The target was a thioredoxin domain-containing protein from a viral metagenome, and the sequence used may be a single domain of it. The site lay mainly on two helices, one of which leads into the C-terminus, and the binder was an antibody Fv. All structures and outcomes described here were computed, and none was tested experimentally.

Target sequence: MPALPLLTELRDRAHFAEVLQKNPGLFIVKFGAEWCGPCKKIEGLVHEWFEQTNEKVQCAVIDVDEAFDVYAFLKSKKMVNGIPAILCYEKGNINYVPNDVVIGADPEQVGAFFTRCLSKVM

Starting binder: VH: EVQLVQSGAEVKKPGESLKISCKGSGYSITNDLIGWVRQMPGKGLEWMGIIKVSNGDTRYSPSFQGQVTISADKSISTAYLQWSSLKASDTAMYYCARTDIREGSLVSDIWGQGTMVTVSS VL: DIQMTQSPSTLSASVGDRVTITCRASQSIYSFLAWYQQRPGKAPKLLIYKASTLESGVPSRFSGSGSGTEFTLTISSLQPDDFATYYCQHLIFVRLPLTFGQGTKVEIK

The predicted pose of the binder on its target:
């Protein structure tokens, strides 16, 4: 279980901006969908990571069909180009440009991404 | 030039406390991850845990959780491994190691010389 | 916990021999594996990380291969300095502890 409640909703860009303002250290957001076969390859690893976080990390798991405004915006800015996508925002970054990102379902790349994120808060 | 220098060998009795140290020499470990590894006489390496020196965040192997305390003092570039009550089974060589992140991997690239701890009645 | 199992536990070889040591993980660790050498009375020394990447200053006779659950350390032509114990370790942070294999001792024949 993450130390902070998992966010399952990013209503719109104003809410996204609010989450970035309240960032306790890191904000980690995963974009996926129920219909996304590749997302299932990394589901366990992502769950393991979220269970190892604490109050310095806010995690979010977002269905792109439920967060159309935010995902479409990030895609239009070329911050993402598919799902699954996991973005890392450091405290103080109030811009839509993430500090780190992993796109796709390669478990090795996802694991490396989470290792980099740990070094930022651990 | 860059080294981890550990405190000297210790001979203790069961029930005594002990705190051993690992200090950066030629550089500051303040931004490092420092791991601790046990090696019992004639046995293999056992990962004990890791600390981020800058903020004191620690993670332990389940086998060592509650058995030892890993801590650091960033102002003097030093990490510590500590027992409140030693047992004869704590007799071992203890290594500290710098854990570096390379290509998404946690690798122990610099090792201290080891501290032999002997606990006997 | 991820169990790391090495084989053989002990290996006798002569200078010039090709030596192969294996390491098996109880679940996939992808390429996140390191190999260490420990000479008697000395601290461990990093040889290879990320399964196959040679650490700076390590002789090219050492090589690593594998991914997933099976990994191999090879010494192409054993030298006198290579009589030591070798350990594998998985390097996946989200799957602590970062367990070592039990070791493989390479002895002079």
């Amino acid at each position: 279980m993450p130390a902070l409640p998992l966010l399952t909703e990013l209503r719109d860009r104003a809410h996204f901006a609010e989450v970035l303002q309240k960032n306790p250290g890191l904000f980690i957001v995963k974009f996926g969908a129920e219909w996304c076969g590749p997302c299932k390859k990394i589901e366990g690893l992502v769950h393991e990571w979220f269970e190892q976080t604490n109050e310095k990390v806010q995690c979010a798991v977002i269905d792109v069909d439920e967060a159309f405004d935010v995902y479409a915006f990030l895609k239009s800015k070329k911050m993402v180009n598919g799902i699954p996508a996991i973005l890392c925002y450091e405290k103080g970054n109030i811009n839509y440009v993430p500090n780190d990102v992993v796109i796709g379902a390669d478990p090795e790349q996802v694991g490396a991404f989470f290792t980099r994120c740990l070094s930022k808060v651990m | 030039e860059v080294q981890l220098v550990q405190s000297g060998a210790e001979v203790k009795k069961p029930g005594e406390s002990l705190k051993i140290s690992c200090k950066g020499s030629g550089y500051s470990i303040t931004n490092d991850l420092i791991g601790w590894v046990r090696q019992m006489p004639g046995k293999g390496l056992e990962w004990m845990g890791i600390i981020k020196v800058s903020n004191g965040d620690t993670r332990y192997s389940p086998s060592f959780q509650g058995q030892v305390t890993i801590s650091a003092d960033k102002s003097i570039s030093t990490a510590y491994l500590q027992w409140s009550s030693l047992k004869a089974s704590d007799t071992a060589m203890y290594y500290c190691a710098r854990t570096d992140i390379r290509e998404g991997s946690l690798v122990s690239d610099i090792w201290g010389q080891g501290t032999m701890v002997t606990v006997s009645s | 916990d991820i169990q790391m199992t090495q084989s053989p536990s002990t290996l006798s070889a002569s200078v010039g021999d090709r030596v192969t040591i294996t390491c098996r993980a109880s679940q996939s660790i992808y390429s996140f594996l390191a190999w260490y050498q420990q000479r008697p009375g000395k601290a461990p020394k990093l040889l290879i990380y990320k399964a196959s990447t040679l650490e700076s200053g390590v002789p090219s006779r050492f090589s690593g291969s594998g991914s997933g659950t099976e990994f191999t350390l090879t010494i192409s032509s054993l030298q006198p300095d290579d009589f030591a114990t070798y350990y594998c370790q998985h390097l996946i942070f989200v799957r602590l502890p970062l367990t070592f294999g039990q070791g493989t001792k390479v002895e002079i024949k």

Numbering is sequential along each chain rather than by an antibody scheme. Binder residues are marked VH or VL, and unmarked residues belong to the target. In the starting model, VH gathered around the terminal M122 and reached T115 and S119, while VL spanned E48, W49, Q52 and the helix from P107 to L118. Each design was made from, and compared with, the best so far, called the reference.

VL F32I scored below the starting reference. In CDR-L1, the phenylalanine had lain against E108 and A112, whereas the isoleucine variant could not be placed with confidence. A branched side chain may have been a poor substitute for a flat ring on this helix surface.

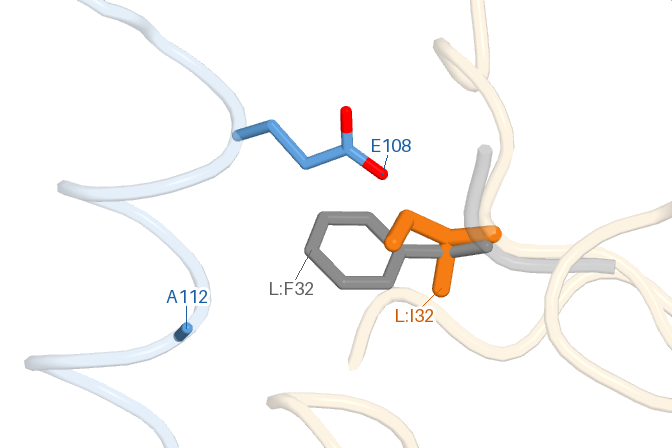
VL F32I near E108 and A112, with the old side chain in gray, the new one in orange and target residues in blue. Here and below, any dashes link polar atoms that lie close in one sampled model; the text goes by what most predictions agree on, which may be fewer bonds.

VL F32Y came out far behind in the prediction, also without a reliable binding mode. Tyrosine retained the ring, so aromatic character alone was insufficient. The surface at E108 and A112 perhaps offered no room or partner for the added hydroxyl.

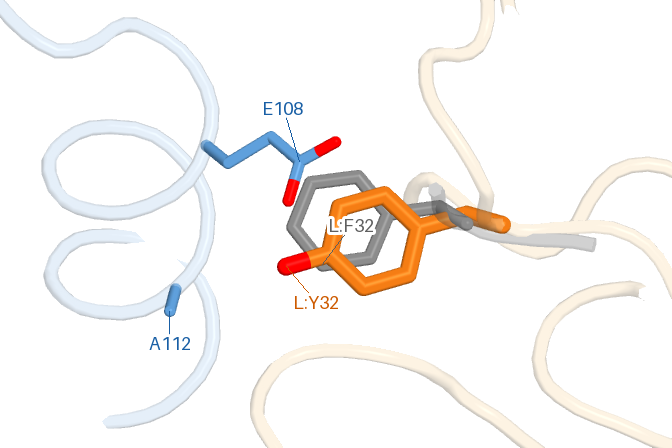
VL F32Y beside E108 and A112.

VL F93H underperformed by a wide margin in silico. This CDR-L3 phenylalanine had rested on the hydrophobic L118 and M122. A smaller, more polar imidazole would be expected to suit them less well, although the modelled complex was too uncertain to show this.

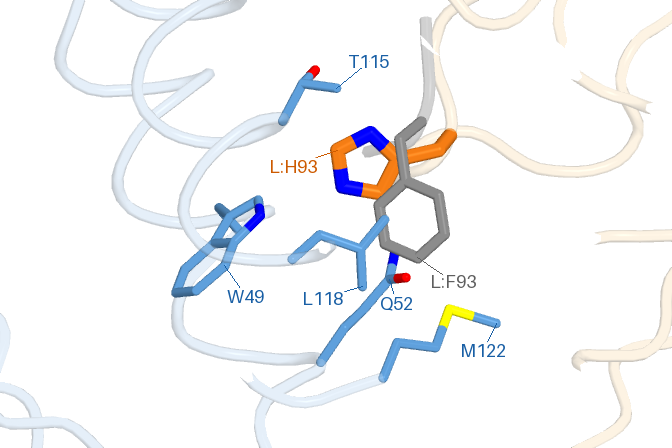
VL F93H with W49, Q52, T115, L118 and M122.

VH L106F + VL F93Y scored far below the reference. The mutations enlarged the CDR-H3 leucine that touched T115 and added a hydroxyl to the ring contacting L118 and M122. Either could have crowded the helix, but no dependable arrangement emerged and their effects could not be separated.

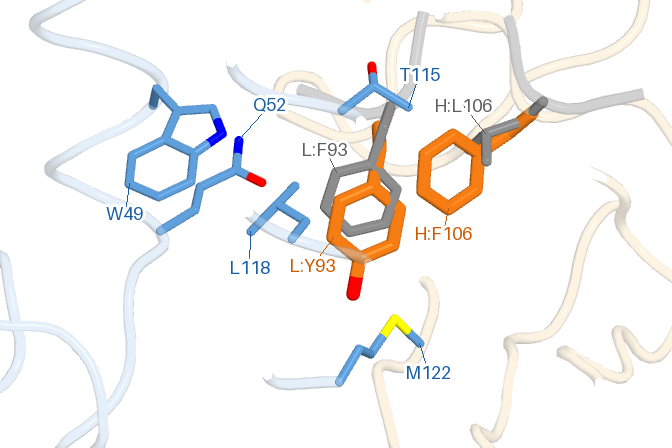
VH L106F + VL F93Y with W49, Q52, T115, L118 and M122.

VH G104E fell far behind in the prediction. The CDR-H3 glycine had hydrogen-bonded to T115 through its backbone, and the variant's position on the target was unresolved. Glutamate may have blocked this close approach or disfavored a loop conformation accessible to glycine.

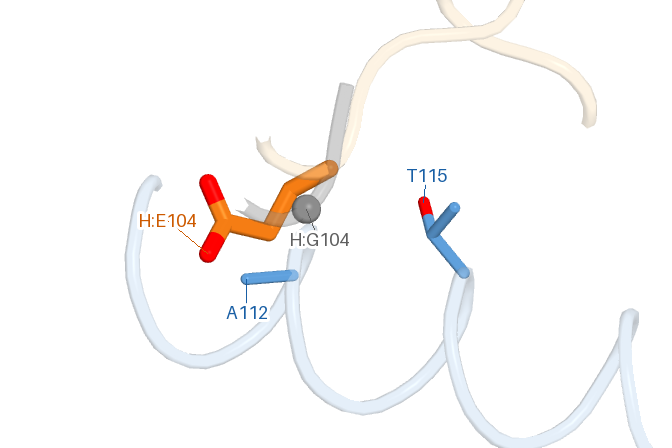
VH G104E near A112 and T115.

VL F93Y + VL R95L underperformed heavily in silico and yielded no trustworthy complex. The first mutation again added polarity at the contact with L118 and M122, and the second removed the charge that had paired with E48. Both designs containing VL F93Y thus fared poorly, but neither isolated it.

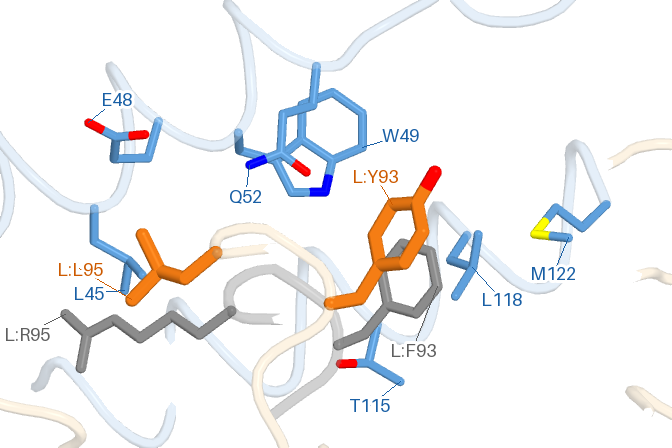
VL F93Y + VL R95L with E48, W49, Q52, L118 and M122 among the surrounding residues.

VL V94G + VL R95K scored above the reference and replaced it. The CDR-L3 valine had packed against W49 and made a backbone hydrogen bond to Q52, whereas glycine only grazed them. Lysine preserved the salt bridge to E48. Elsewhere, VH K52 gained contact with K120, VH D57 reached V121 and paired with K56, and VH I101 moved off T115 and S119. A more flexible loop may have let the Fv settle differently, though neither mutation could be credited alone.

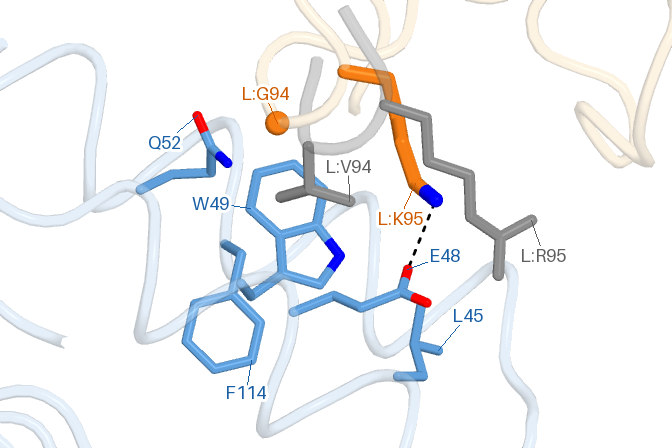
VL V94G + VL R95K with L45, E48, W49, Q52 and F114.

VH D57V outperformed the new reference in silico and was carried forward. The CDR-H2 aspartate had paired with K56 and touched V121 and M122, while valine retained only the M122 contact. The salt bridge was therefore dispensable, and a nonpolar neighbor plausibly suited the methionine better than a carboxylate.

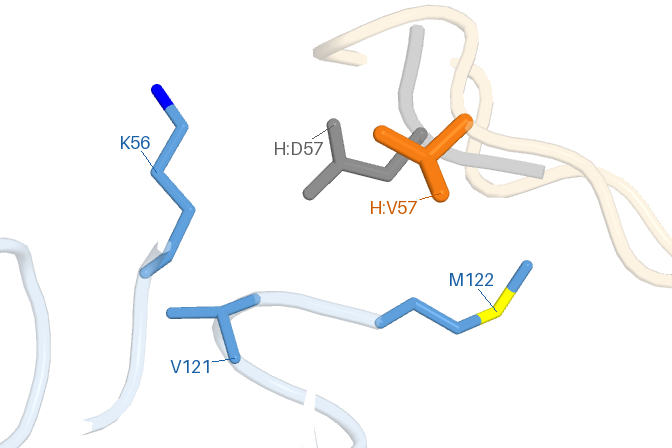
VH D57V with K56, V121 and M122.

VH L33Q + VL F93S came out far behind, with no well-defined placement on the target. VH L33, in CDR-H1, had contacted M122, and VL F93 by this stage lay against W49, T115, L118 and M122. Making both polar probably stripped much of the hydrophobic center of the interface.

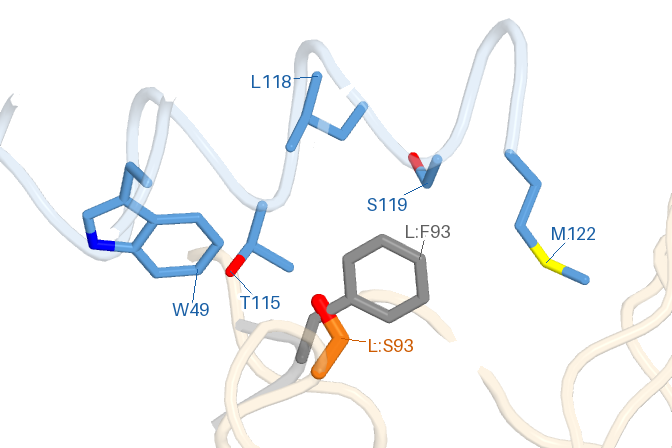
VL F93S, laid onto the reference's pose, with W49, T115, L118, S119 and M122.

VL Y30F + VL G94D scored far below the reference. In CDR-L1, phenylalanine reproduced the tyrosine's packing on P107 and E108. Aspartate contacted W49 more fully than glycine had, but brought a negative charge close to E48. VL K50 also lost contact with E108, and VL I92 with W49. Charge repulsion was the likeliest explanation, although the aspartate was not tested alone.

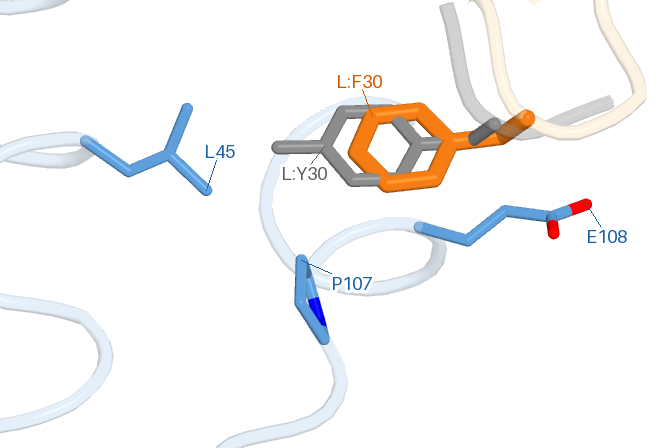
VL Y30F with L45, P107 and E108.

VH T58G + VL F32L underperformed in silico. The CDR-H2 threonine had only brushed M122, and glycine made no persistent contact. Leucine at VL 32 lost the ring's packing on A112 and scarcely reached E108. Contacts of VH L106 with T115, VL K50 with E108 and VL I92 with W49 also disappeared. This agreed with the earlier preference for VL F32, though a contribution from the glycine could not be excluded.

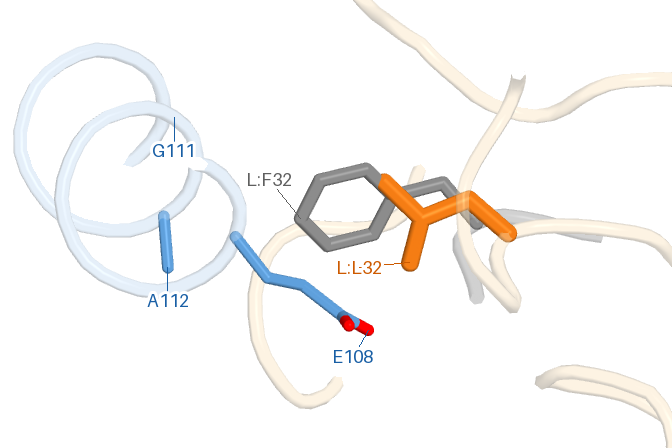
VL F32L with E108, G111 and A112.

VL I92Y came out ahead in the prediction and became the reference. The CDR-L3 isoleucine had simply packed against W49, whereas tyrosine both packed and hydrogen-bonded there. Tryptophan offers a broad nonpolar face and an NH donor, and engaging both apparently outweighed the loss of the VL K50 contact with E108 and the VL K95 salt bridge to E48.

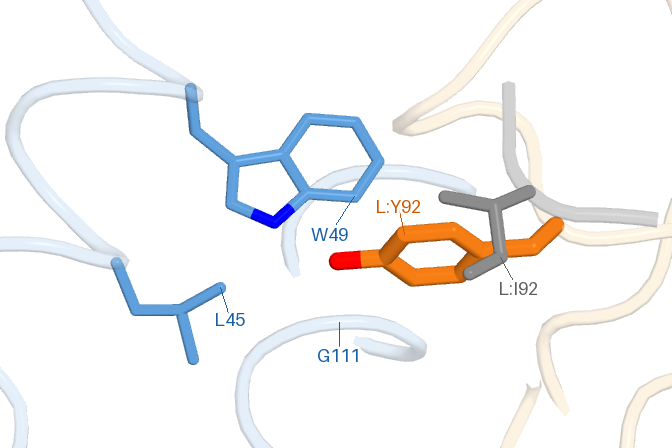
VL I92Y with L45, W49 and G111.

VH I51V scored about level with the reference and was not retained. Both residues made only marginal contact with M122, so removing a methyl group from this CDR-H2 position changed little at the interface.

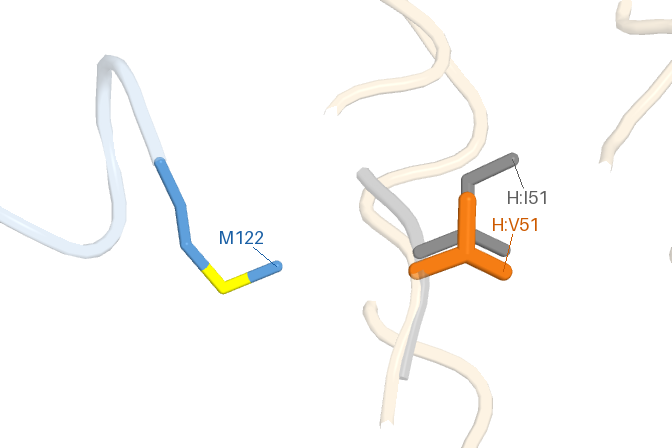
VH I51V near M122.

VL S31R + VL F93D scored below the reference. In CDR-L1, arginine turned a glancing contact with E108 into a salt bridge. Aspartate hydrogen-bonded to T115 and, through its backbone, to Q52, and still touched T115 and L118, but it lost the ring's contacts with W49 and M122. VH K52 and VH N55 formed hydrogen bonds to the M122 backbone, giving up contacts along S119 to V121, and VH I101 returned to T115. The new polar interactions seemingly did not compensate for the missing phenylalanine.

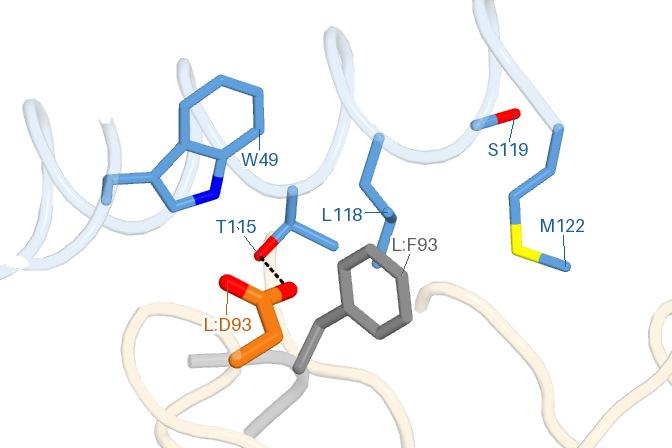
VL F93D with W49, T115, L118, S119 and M122.

VH S108I outperformed the reference in silico and was adopted. Neither serine nor isoleucine at this CDR-H3 position touched the target consistently, so the contacts did not explain the gain. An indirect effect on loop conformation was possible.

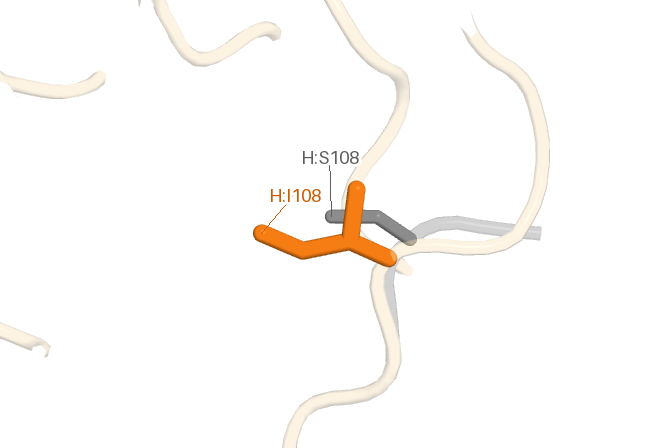
VH S108I, with no target residue close enough to be drawn.

The best design overall was VH D57V + VH S108I + VL I92Y + VL V94G + VL R95K. It scored far above the starting binder, and its interface was predicted with confidence.

Final binder: VH: EVQLVQSGAEVKKPGESLKISCKGSGYSITNDLIGWVRQMPGKGLEWMGIIKVSNGVTRYSPSFQGQVTISADKSISTAYLQWSSLKASDTAMYYCARTDIREGSLVIDIWGQGTMVTVSS VL: DIQMTQSPSTLSASVGDRVTITCRASQSIYSFLAWYQQRPGKAPKLLIYKASTLESGVPSRFSGSGSGTEFTLTISSLQPDDFATYYCQHLYFGKLPLTFGQGTKVEIK

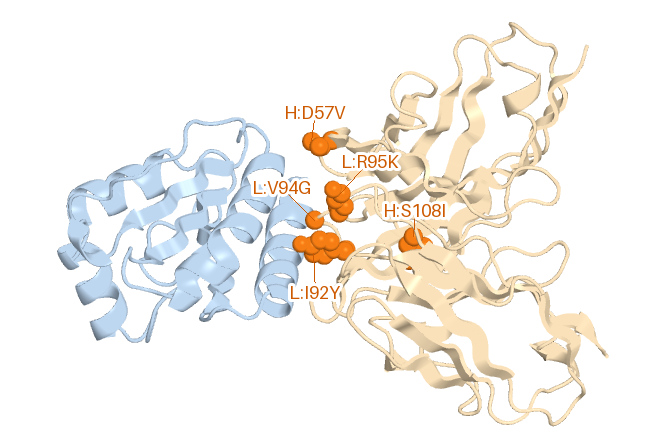
The final complex, with the target in pale blue, the binder in pale orange and side chains that differ from the start as orange spheres.

The predictions favored a hydrophobic center with hydrogen bonds around it. M122 was best served by nonpolar neighbors, namely VH L33, VH I50 and VH V57, while VH K52 and VH N55 bonded to the backbone of S119 and V121. VL F93 covered W49, T115 and L118, and VL Y92 supplied both a ring and a hydrogen bond for W49. Along the C-terminal helix, VL Y30 and VL F32 laid rings over P107, E108 and A112, with VH L106 on T115 and VH I101 on S119. In the final model, VL S31 hydrogen-bonded to E108, and VH R59 and the backbone of VL G94 to Q52.

The predictions argued against replacing either VL F32 or VL F93, even with tyrosine, against a large acidic residue in place of VH G104, and probably against negative charge at VL 94 near E48. Salt bridges to K56 and E48 could be given up, and close nonpolar fit appeared to matter more than charge pairing at this site.